# Editing a minibinder against a Pedobacter AraC family regulator

The target was an AraC family transcriptional regulator from Pedobacter, possibly a single domain of it.

Target sequence: MKSVWDHITALHDHVLSHLDDRLSLTDLAKKFNISASTMRKQFQKQYHISLYRFIQQNRMEKALLLLREGKLTIGEVGVAVGYFEPANFTNAFIKYYGLSPKHANEIRLPNSAQAS

Starting binder sequence: HQQQQDEEIIERLKELTAELMALLNADEFDAKKANRLIGELQNTLHDAENIDVDPFEDAYMDFQDMVYERAQQ

In silico complex, binder last:
């Protein structure tokens, strides 16, 4: 019998592999055969961050990496991390990092994982 | 002060979710407005760092998908 812990670990890994997808709460709950309420509560318990915020954090972190690679436009980076509207990506990025995507290279620090 | 700001965030989240539901149920779908409200909902959720907004986070995750699906019709 698979534990709820194991299902939530699988959810965690799925999210990291599918950041460009829509990742609806309803579809994820169906995919992992767990109620949305249980999934949300257990994810928070297991990872100490809400599922919503985990997705946003990882989307923003992937966006920074893609912007620094310099191979994609800002609009293309937004699509690659699951934003369907360019303005929503730009606004979310500014909210998360405090700088626009145009200045992504100014954000990169060796210790960026030490977010305060 | 902080309690007043938290109450304003919750009220704004309620307004945004109600407006999005109204757009999604309308016969004519205003995709541009719906996407703008999704962005406002996300920004308001970001401002809610110290309060429990789990129902609105749940709603955001499903609203994003519902808006996308409606725009494809």
């Amino acid at each position: 019998m698979k534990s709820v812990w194991d299902h939530i670990t699988a959810l965690h890994d799925h999210v990291l592999s599918h950041l460009d997808d829509r990742l609806s709460l309803t579809d994820l709950a169906k995919k992992f055969n767990i109620s949305a309420s249980t999934m949300r509560k257990q994810f928070q318990k297991q990872y100490h961050i809400s599922l919503y915020r985990f997705i946003q954090q990882n989307r923003m972190e992937k966006a920074l990496l893609l912007l620094r690679e310099g191979k994609l436009t800002i609009g293309e980076v937004g699509v690659a991390v699951g934003y369907f509207e360019p303005a929503n990506f730009t606004n979310a990025f500014i909210k998360y990092y405090g700088l626009s995507p145009k200045h992504a290279n100014e954000i990169r620090l060796p210790n960026s994982a030490q977010a305060s | 002060h902080q309690q007043q700001q938290d109450e304003e965030i919750i009220e704004r989240l309620k307004e945004l979710t109600a407006e999005l539901m109204a757009l999604l149920n309308a016969d004519e779908f205003d995709a541009k407005k719906a996407n703008r409200l999704i962005g406002e909902l996300q920004n308001t959720l970001h401002d809610a760092e110290n309060i429990d907004v789990d129902p609105f986070e749940d709603a955001y995750m499903d609203f994003q998908d519902m808006v996308y699906e409606r725009a494809q019709q």

All structures and effects on binding described here were computed predictions, not measurements.

## Design 1: D47R/E57L/D62Q

In the starting binder, the first baseline, D47 formed a salt bridge with target K95, and D62 hydrogen-bonded to target L25 and T26. Binder E57 hydrogen-bonded to target S50, lay against target Y52 and paired with target R53.

The binder bearing these edits was predicted to engage the target far less tightly than the baseline. It could not be placed reliably, probably because three acids were removed and the new R47 could repel target K95.

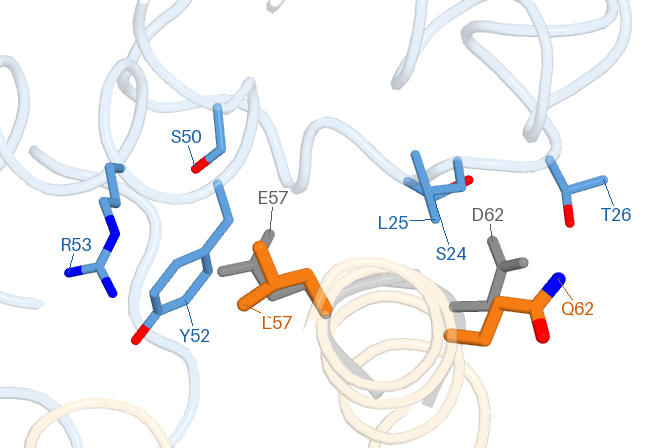
E57L and D62Q near target L25, T26, S50, Y52 and R53, with old side chains gray, new ones orange and target residues blue. In every panel, a dashed line is a polar contact in that particular model; the text follows the consensus of the predictions, so the two can differ.

## Design 2: I38V/L45K

Binder I38 grazed target N88, while L45 rested on target Y52 and made a backbone hydrogen bond to target R53.

Checked in silico, the pair looked like a large downgrade, with no dependable binding geometry. Putting a charged lysine against an aromatic ring, close to an arginine, seemed a likelier cause than trimming the isoleucine.

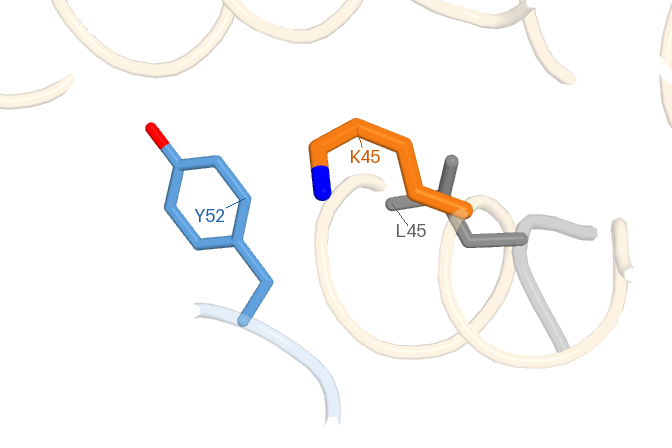
L45K beside target Y52.

## Design 3: I38F/D58H/D65A/E69Q

Binder I38 grazed target N88, and D58 touched target L25 and paired with target R40. Binder D65 and E69 both formed salt bridges with target R22.

Once these edits were introduced, the modelled interaction weakened. F38 added no contact, H58 kept its partners but traded the salt bridge for a hydrogen bond, A65 lay against target R22, and Q69 only brushed it. Binder Q42 moved from target Y83 to the backbone of target N88, to which binder N35 lost its bond. The missing charge pairs plausibly explained the decline.

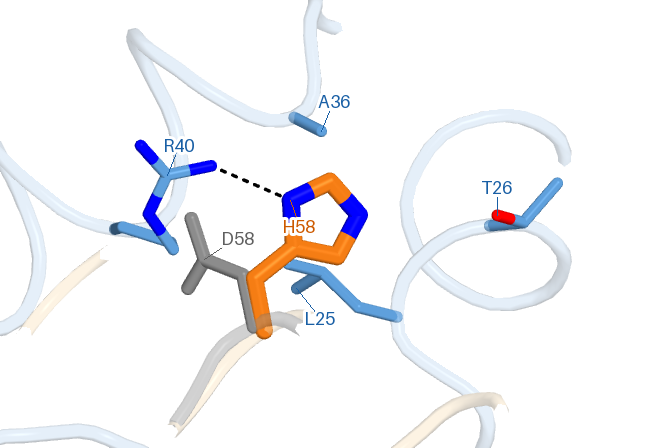
D58H with target L25, T26, A36 and R40.

## Design 4: E57R/E69D

Both binder glutamates paired with arginines, E57 with target R53 and E69 with target R22.

The variant was expected to leave the binder far less able to bind, and no trustworthy complex emerged. Since D69 kept its charge, suspicion fell mainly on R57, which would put a positive group next to target R53.

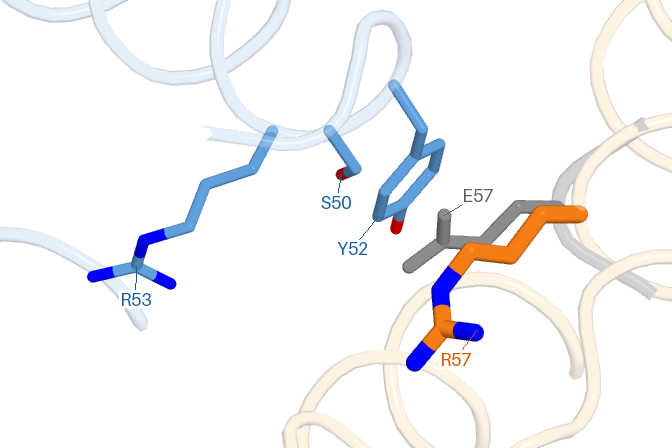
E57R with target S50, Y52 and R53.

## Design 5: L45R/M61Y

Binder L45 leaned on target Y52, and M61 sat in a hydrophobic patch formed by target L25, L51 and Y52.

The sequence containing L45R/M61Y was predicted to bind far more loosely, and its position on the target was uncertain. Arginine may have brought charge into a nonpolar contact, and a rigid tyrosine may not have fitted where flexible methionine did.

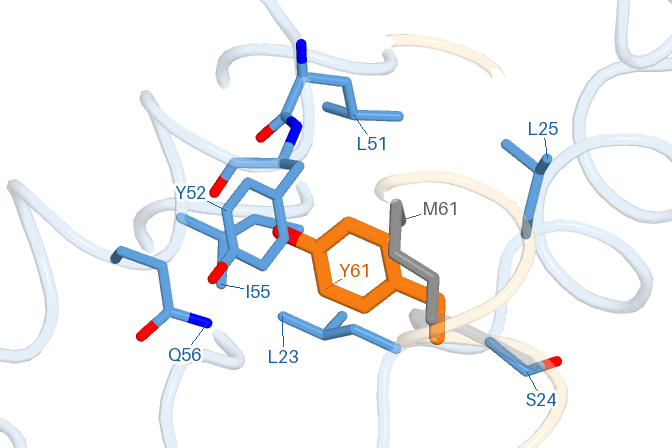
M61Y laid onto the baseline's pose, among target L25, L51, Y52 and I55.

## Design 6: H46M/E57D/D65A/E69K

Binder H46 touched target K95 and hydrogen-bonded to its backbone. E57 paired with target R53, and D65 and E69 with target R22.

As a result of these edits, much predicted affinity was lost, along with any well-defined binding mode. Target R22 would have faced a lysine in place of two acids, methionine could not replace the histidine's hydrogen bond, and D57 may have been too short for its partners.

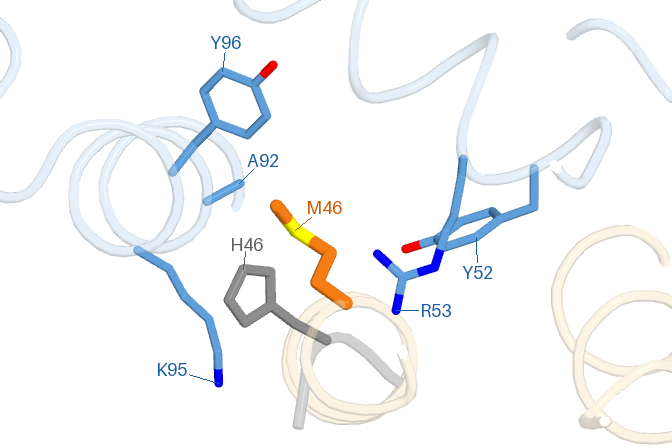
H46M near target Y52, R53, K95 and Y96.

## Design 7: E57Y/D58N

These neighbors on the binder's third helix formed salt bridges with target R53 and R40, respectively.

The binder bearing E57Y/D58N was modelled as engaging the target far less tightly than the baseline. Its new contacts could not be assigned, but neutralizing two acids that faced arginines was a reasonable explanation.

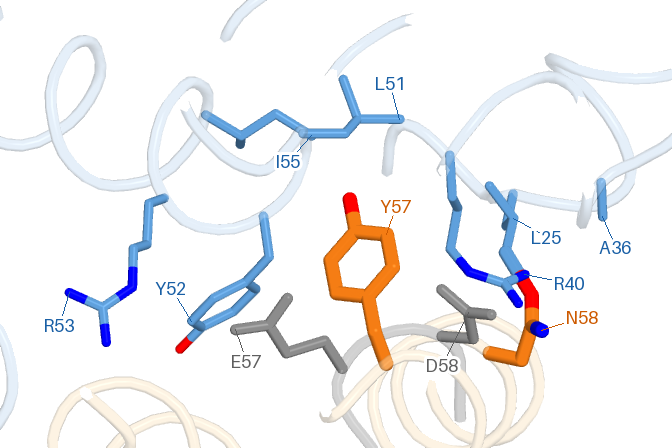
E57Y and D58N near target L25, R40, Y52 and R53.

## Design 8: Q42K/D65A/E69D

Binder Q42 lay against target Y83 and hydrogen-bonded to it, while D65 and E69 paired with target R22.

Checked in silico, this looked like a major downgrade, without a settled pose. Lysine cannot accept hydrogen bonds as glutamine can, and its charge may have suited the aromatic surroundings poorly, although its effect was not separated from the other edits.

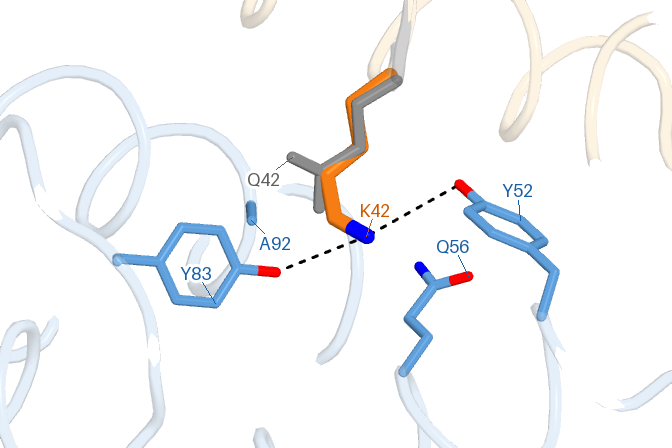
Q42K among target Y52, Q56, Y83 and A92.

## Design 9: G39M/L45K/H46D/Y60F

Binder G39 lightly touched target N88, H46 bonded to the backbone of target K95, and L45 and Y60 both contacted target Y52.

Once the four edits were introduced, the predicted interaction weakened sharply and the binder's placement became unreliable. As in designs 2 and 5, a positive charge at binder position 45 was a suspect, though added bulk at 39 or the loss of H46 could also have mattered.

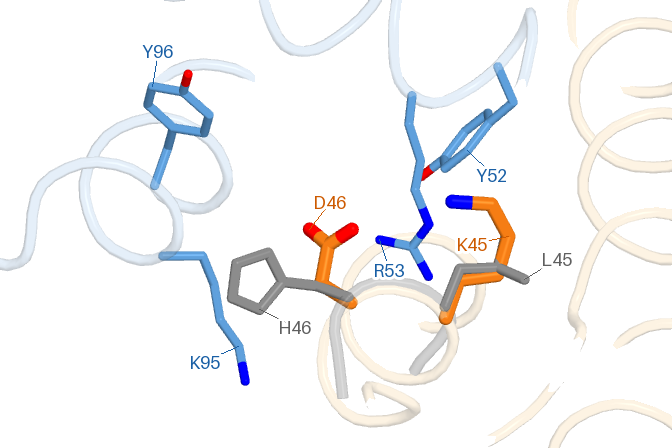
H46D and L45K laid onto the baseline's pose, near target Y52, R53, K95 and Y96.

## Design 10: I38T/E57I/M61L

Binder I38 skimmed target N88, E57 engaged target S50, Y52 and R53, and M61 met target L25, L51 and Y52.

This variant was expected to be far less able to bind, and yielded no reliable contacts. Isoleucine could supply neither polar interaction of E57, and branched leucine may have fitted the hydrophobic patch less well than methionine.

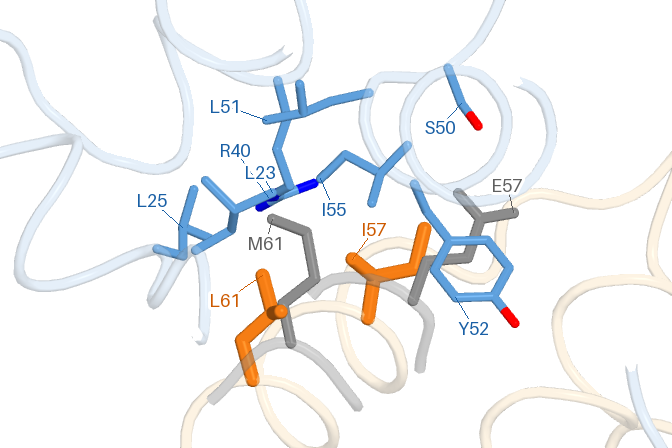
M61L and E57I near target L25, S50, L51, Y52 and I55.

## Design 11: I38M/L41F/H46K/V53I

Binder I38 and the loop residue V53 made marginal contact with target N88 and R53, respectively. Binder L41 had no steady target partner, and H46 bonded to target K95.

The sequence containing these edits bound far more loosely in the prediction, with no clear docking position. K46 may have been repelled by target K95, or the larger F41 may have disturbed the binder's own packing.

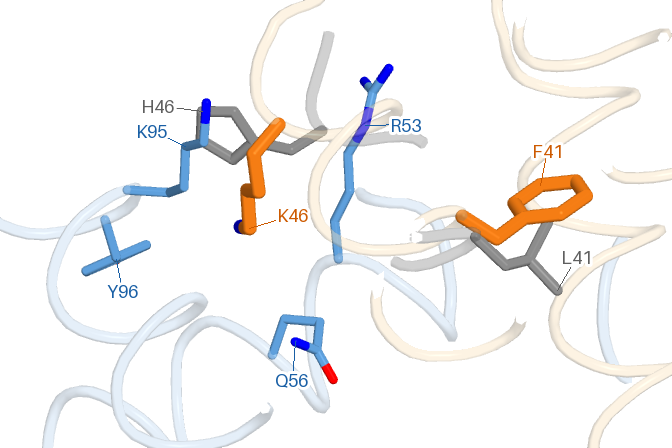
H46K and L41F near target R53, Q56, K95 and Y96.

## Design 12: N43L/D54S/D62E

Binder N43 rested on target K95, and D54 formed a salt bridge with target R40. Binder D62 hydrogen-bonded to the backbone of target L25 and T26 and to the latter's side chain.

As a result of N43L/D54S/D62E, a great deal of predicted affinity was gained, and this design became the baseline. L43 contacted both target N91 and K95, S54 still touched target R40 without the salt bridge, and E62 kept the bonds to target T26. The backbone bond to target L25 disappeared, as did that from binder H46 to target K95. Broader nonpolar packing by leucine may have outweighed these losses, but no edit was tested alone.

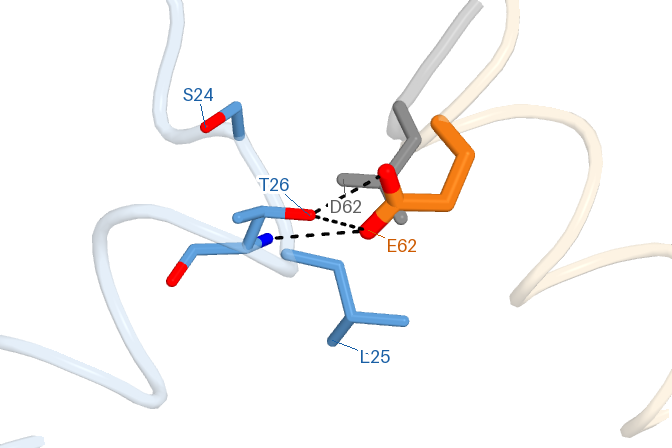
D62E beside target S24, L25 and T26.

## Design 13: N35W/D65A

Binder N35 hydrogen-bonded to target E85 and made a backbone bond to target N88. Binder D65 paired with target R22 and touched target S24, but sat near the like-charged target D27.

The binder bearing N35W/D65A was predicted to engage the target more tightly than the baseline, and both edits were carried forward. W35 lay against target F84 and E85 and kept the backbone bond, while A65 stayed on target S24. Binder Q64 gained a bond to the backbone of target R22, and E62 added contacts with target L25 and T26. Aromatic packing and relief of charge repulsion were both plausible contributors, though D65A had also appeared in three poorer designs.

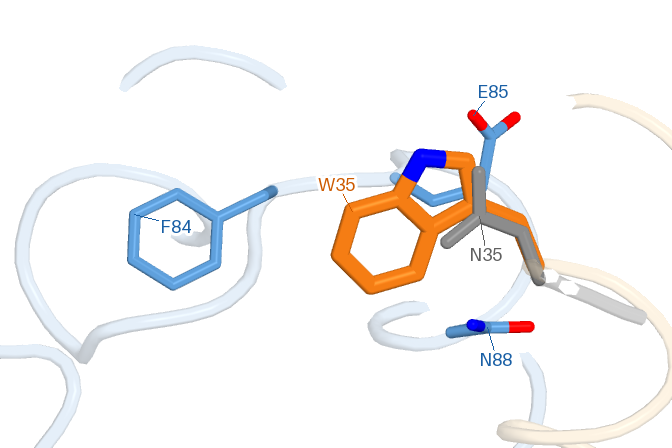
N35W with target F84, E85 and N88.

## Design 14: L45Y/S54M/E57Y/D58E

Binder L45 and E57 both contacted target Y52 and R53. Binder S54 touched target R40, with which D58 formed a salt bridge.

Checked in silico, the set looked like a steep downgrade, and no credible arrangement of the complex was found. Every edit enlarged a side chain, so crowding may have compounded the loss of the acid at binder position 57.

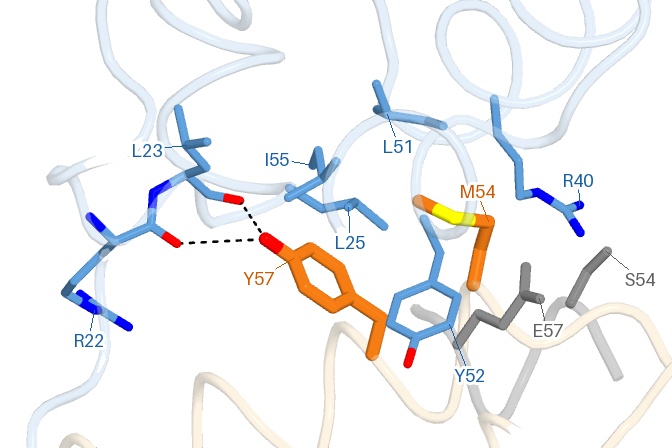
E57Y and S54M near target L25, R40, L51 and Y52.

## Design 15: I38M/A48L/E62Q

Binder I38 and A48 only brushed target N88 and R53, respectively, while E62 touched and hydrogen-bonded to target L25 and T26.

Once these edits were introduced, the computed interaction weakened greatly. M38 and L48 remained marginal, and Q62 kept only the bonds to target T26. Backbone hydrogen bonds between binder L45 and target R53, and between binder Q64 and target R22, were also lost. The bulkier L48 or the missing charge may have shifted the binder, but the contacts did not clearly explain so large a drop.

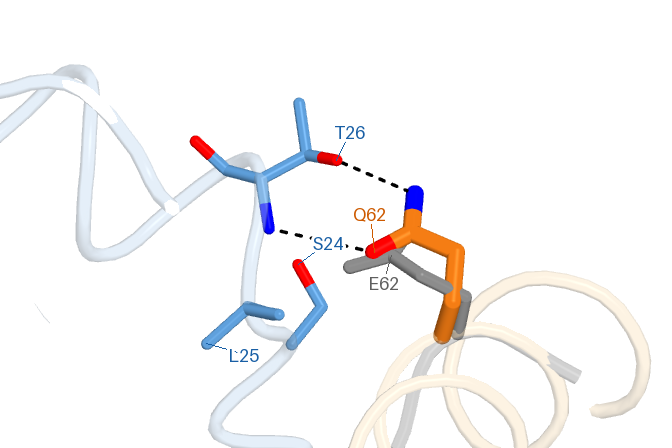
E62Q beside target S24, L25 and T26.

## Design 16: E19Q/A34S/A48G/E69D

Binder E19, on the first helix, and A34, on the second, had no lasting contact with the target. A48 grazed target R53, and E69 paired with target R22.

The variant was expected to leave the binder better able to bind, and it became the baseline. Q19 and S34 still lacked steady partners, G48 remained marginal, and D69 preserved the salt bridge. Binder M61 now reached target I55 and A65 reached target R22, while E62 lost its hydrogen bonds to target L25 and T26. The smaller side chains at 48 and 69 may have let the helices settle differently, though no single edit could be credited. The result suggested that E69D had not been the main problem in designs 4 and 8.

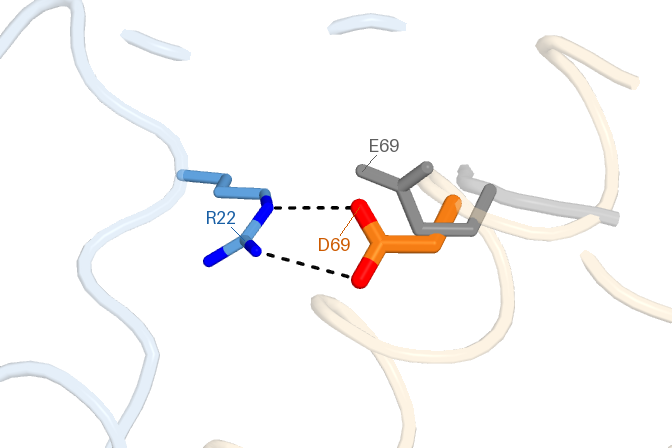
E69D beside target R22.

## Design 17: E57K/Y68R

Binder E57 still engaged target S50, Y52 and R53, and Y68 lay against target R22 and F84.

The sequence containing E57K/Y68R was predicted to bind far more loosely and could not be positioned with confidence. Each edit would set a positive charge beside a target arginine, making repulsion the likely cause.

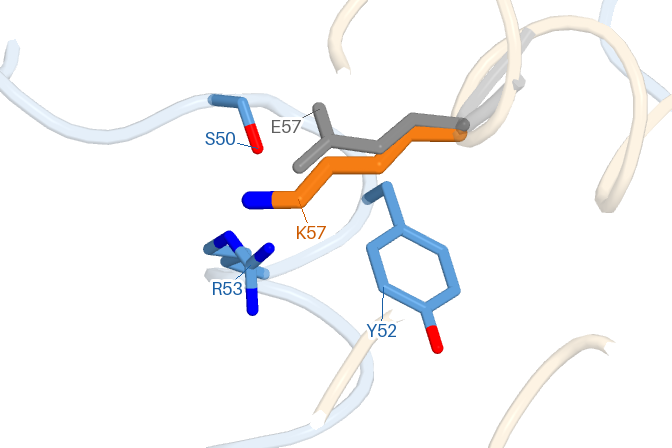
E57K laid onto the baseline's pose, with target S50, Y52 and R53.

## Design 18: E57Q/Y68F

Binder E57 bonded to target S50, touched target Y52 and paired with target R53, while Y68 contacted target R22 and F84.

As a result of E57Q/Y68F, predicted affinity was lost. F68 kept both contacts, and Q57 kept all but the salt bridge. Binder E62 regained its bonds to target T26, whereas binder Q42 lost one to target Y52. Because glutamine nearly matches glutamate in shape, the decline pointed to the missing charge, although removing the tyrosine hydroxyl may have contributed.

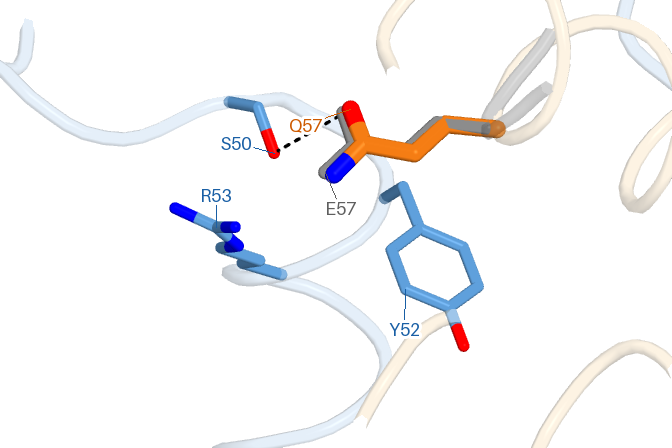
E57Q with target S50, Y52 and R53.

## Design 19: E57H/A65H/D69W

Binder E57 and D69 formed salt bridges with target R53 and R22, respectively, and A65 sat against target R22 and S24.

The binder bearing these edits was predicted to engage the target far less tightly than the baseline. H57 bonded to target S50 and touched target Y52 and R53 without a salt bridge, H65 touched only target S24, and W69 found no steady partner. Binder Q42 and Q64 lost their bonds to target Y52 and R22, respectively. Giving up both charge pairs, and much of the hold on target R22, probably drove the loss.

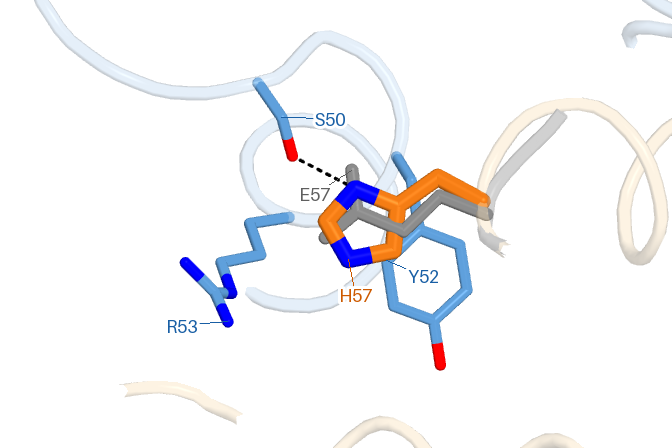
E57H with target S50, Y52 and R53.

## The resulting binder

Design 16 was the best overall, with a confidently modelled interface and far better predicted binding than the start. It carried E19Q/A34S/N35W/N43L/A48G/D54S/D62E/D65A/E69D.

Final sequence: HQQQQDEEIIERLKELTAQLMALLNADEFDAKKSWRLIGELQLTLHDGENIDVSPFEDAYMEFQAMVYDRAQQ

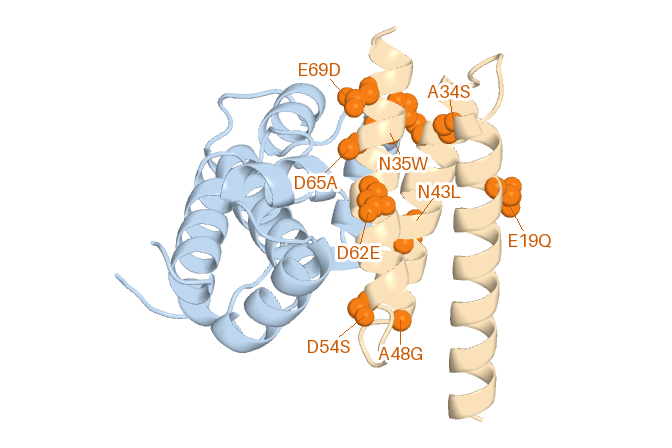
The whole final complex, with the target pale blue, the binder pale orange and side chains that differ from the start as orange spheres.

## What the target wanted from a binder

The predictions favored nonpolar packing combined with acids facing the target's basic residues. Because edits always came in groups, the preferences at single positions remained inferences.

Binder L45, Y60 and M61 covered target Y52, with the flexible methionine also reaching target L25, L51 and I55. Binder D47, E57, D58 and D69 paired with target K95, R53, R40 and R22, respectively. Glutamate at 57 had the most support, since every design replacing it fared worse, even with aspartate or glutamine. Either acid served at 69, and those at 54 and 65 were dispensable.

The favored designs also placed a large aromatic at binder position 35 against target F84 and E85, leucine at 43 against target N91 and K95, and small residues at 48 and 65. They retained binder Q42 for hydrogen bonds to target Y52 and Y83, H46 against target K95, and an aromatic ring at 68 against target R22 and F84.

The predictions disfavored designs that neutralized the acids at binder positions 57, 58 or 62, or added bulk around target Y52. Above all, they disfavored new positive charge on this face: every design with lysine or arginine at binder position 42, 45, 46, 47, 57, 68 or 69 was predicted to bind far more weakly.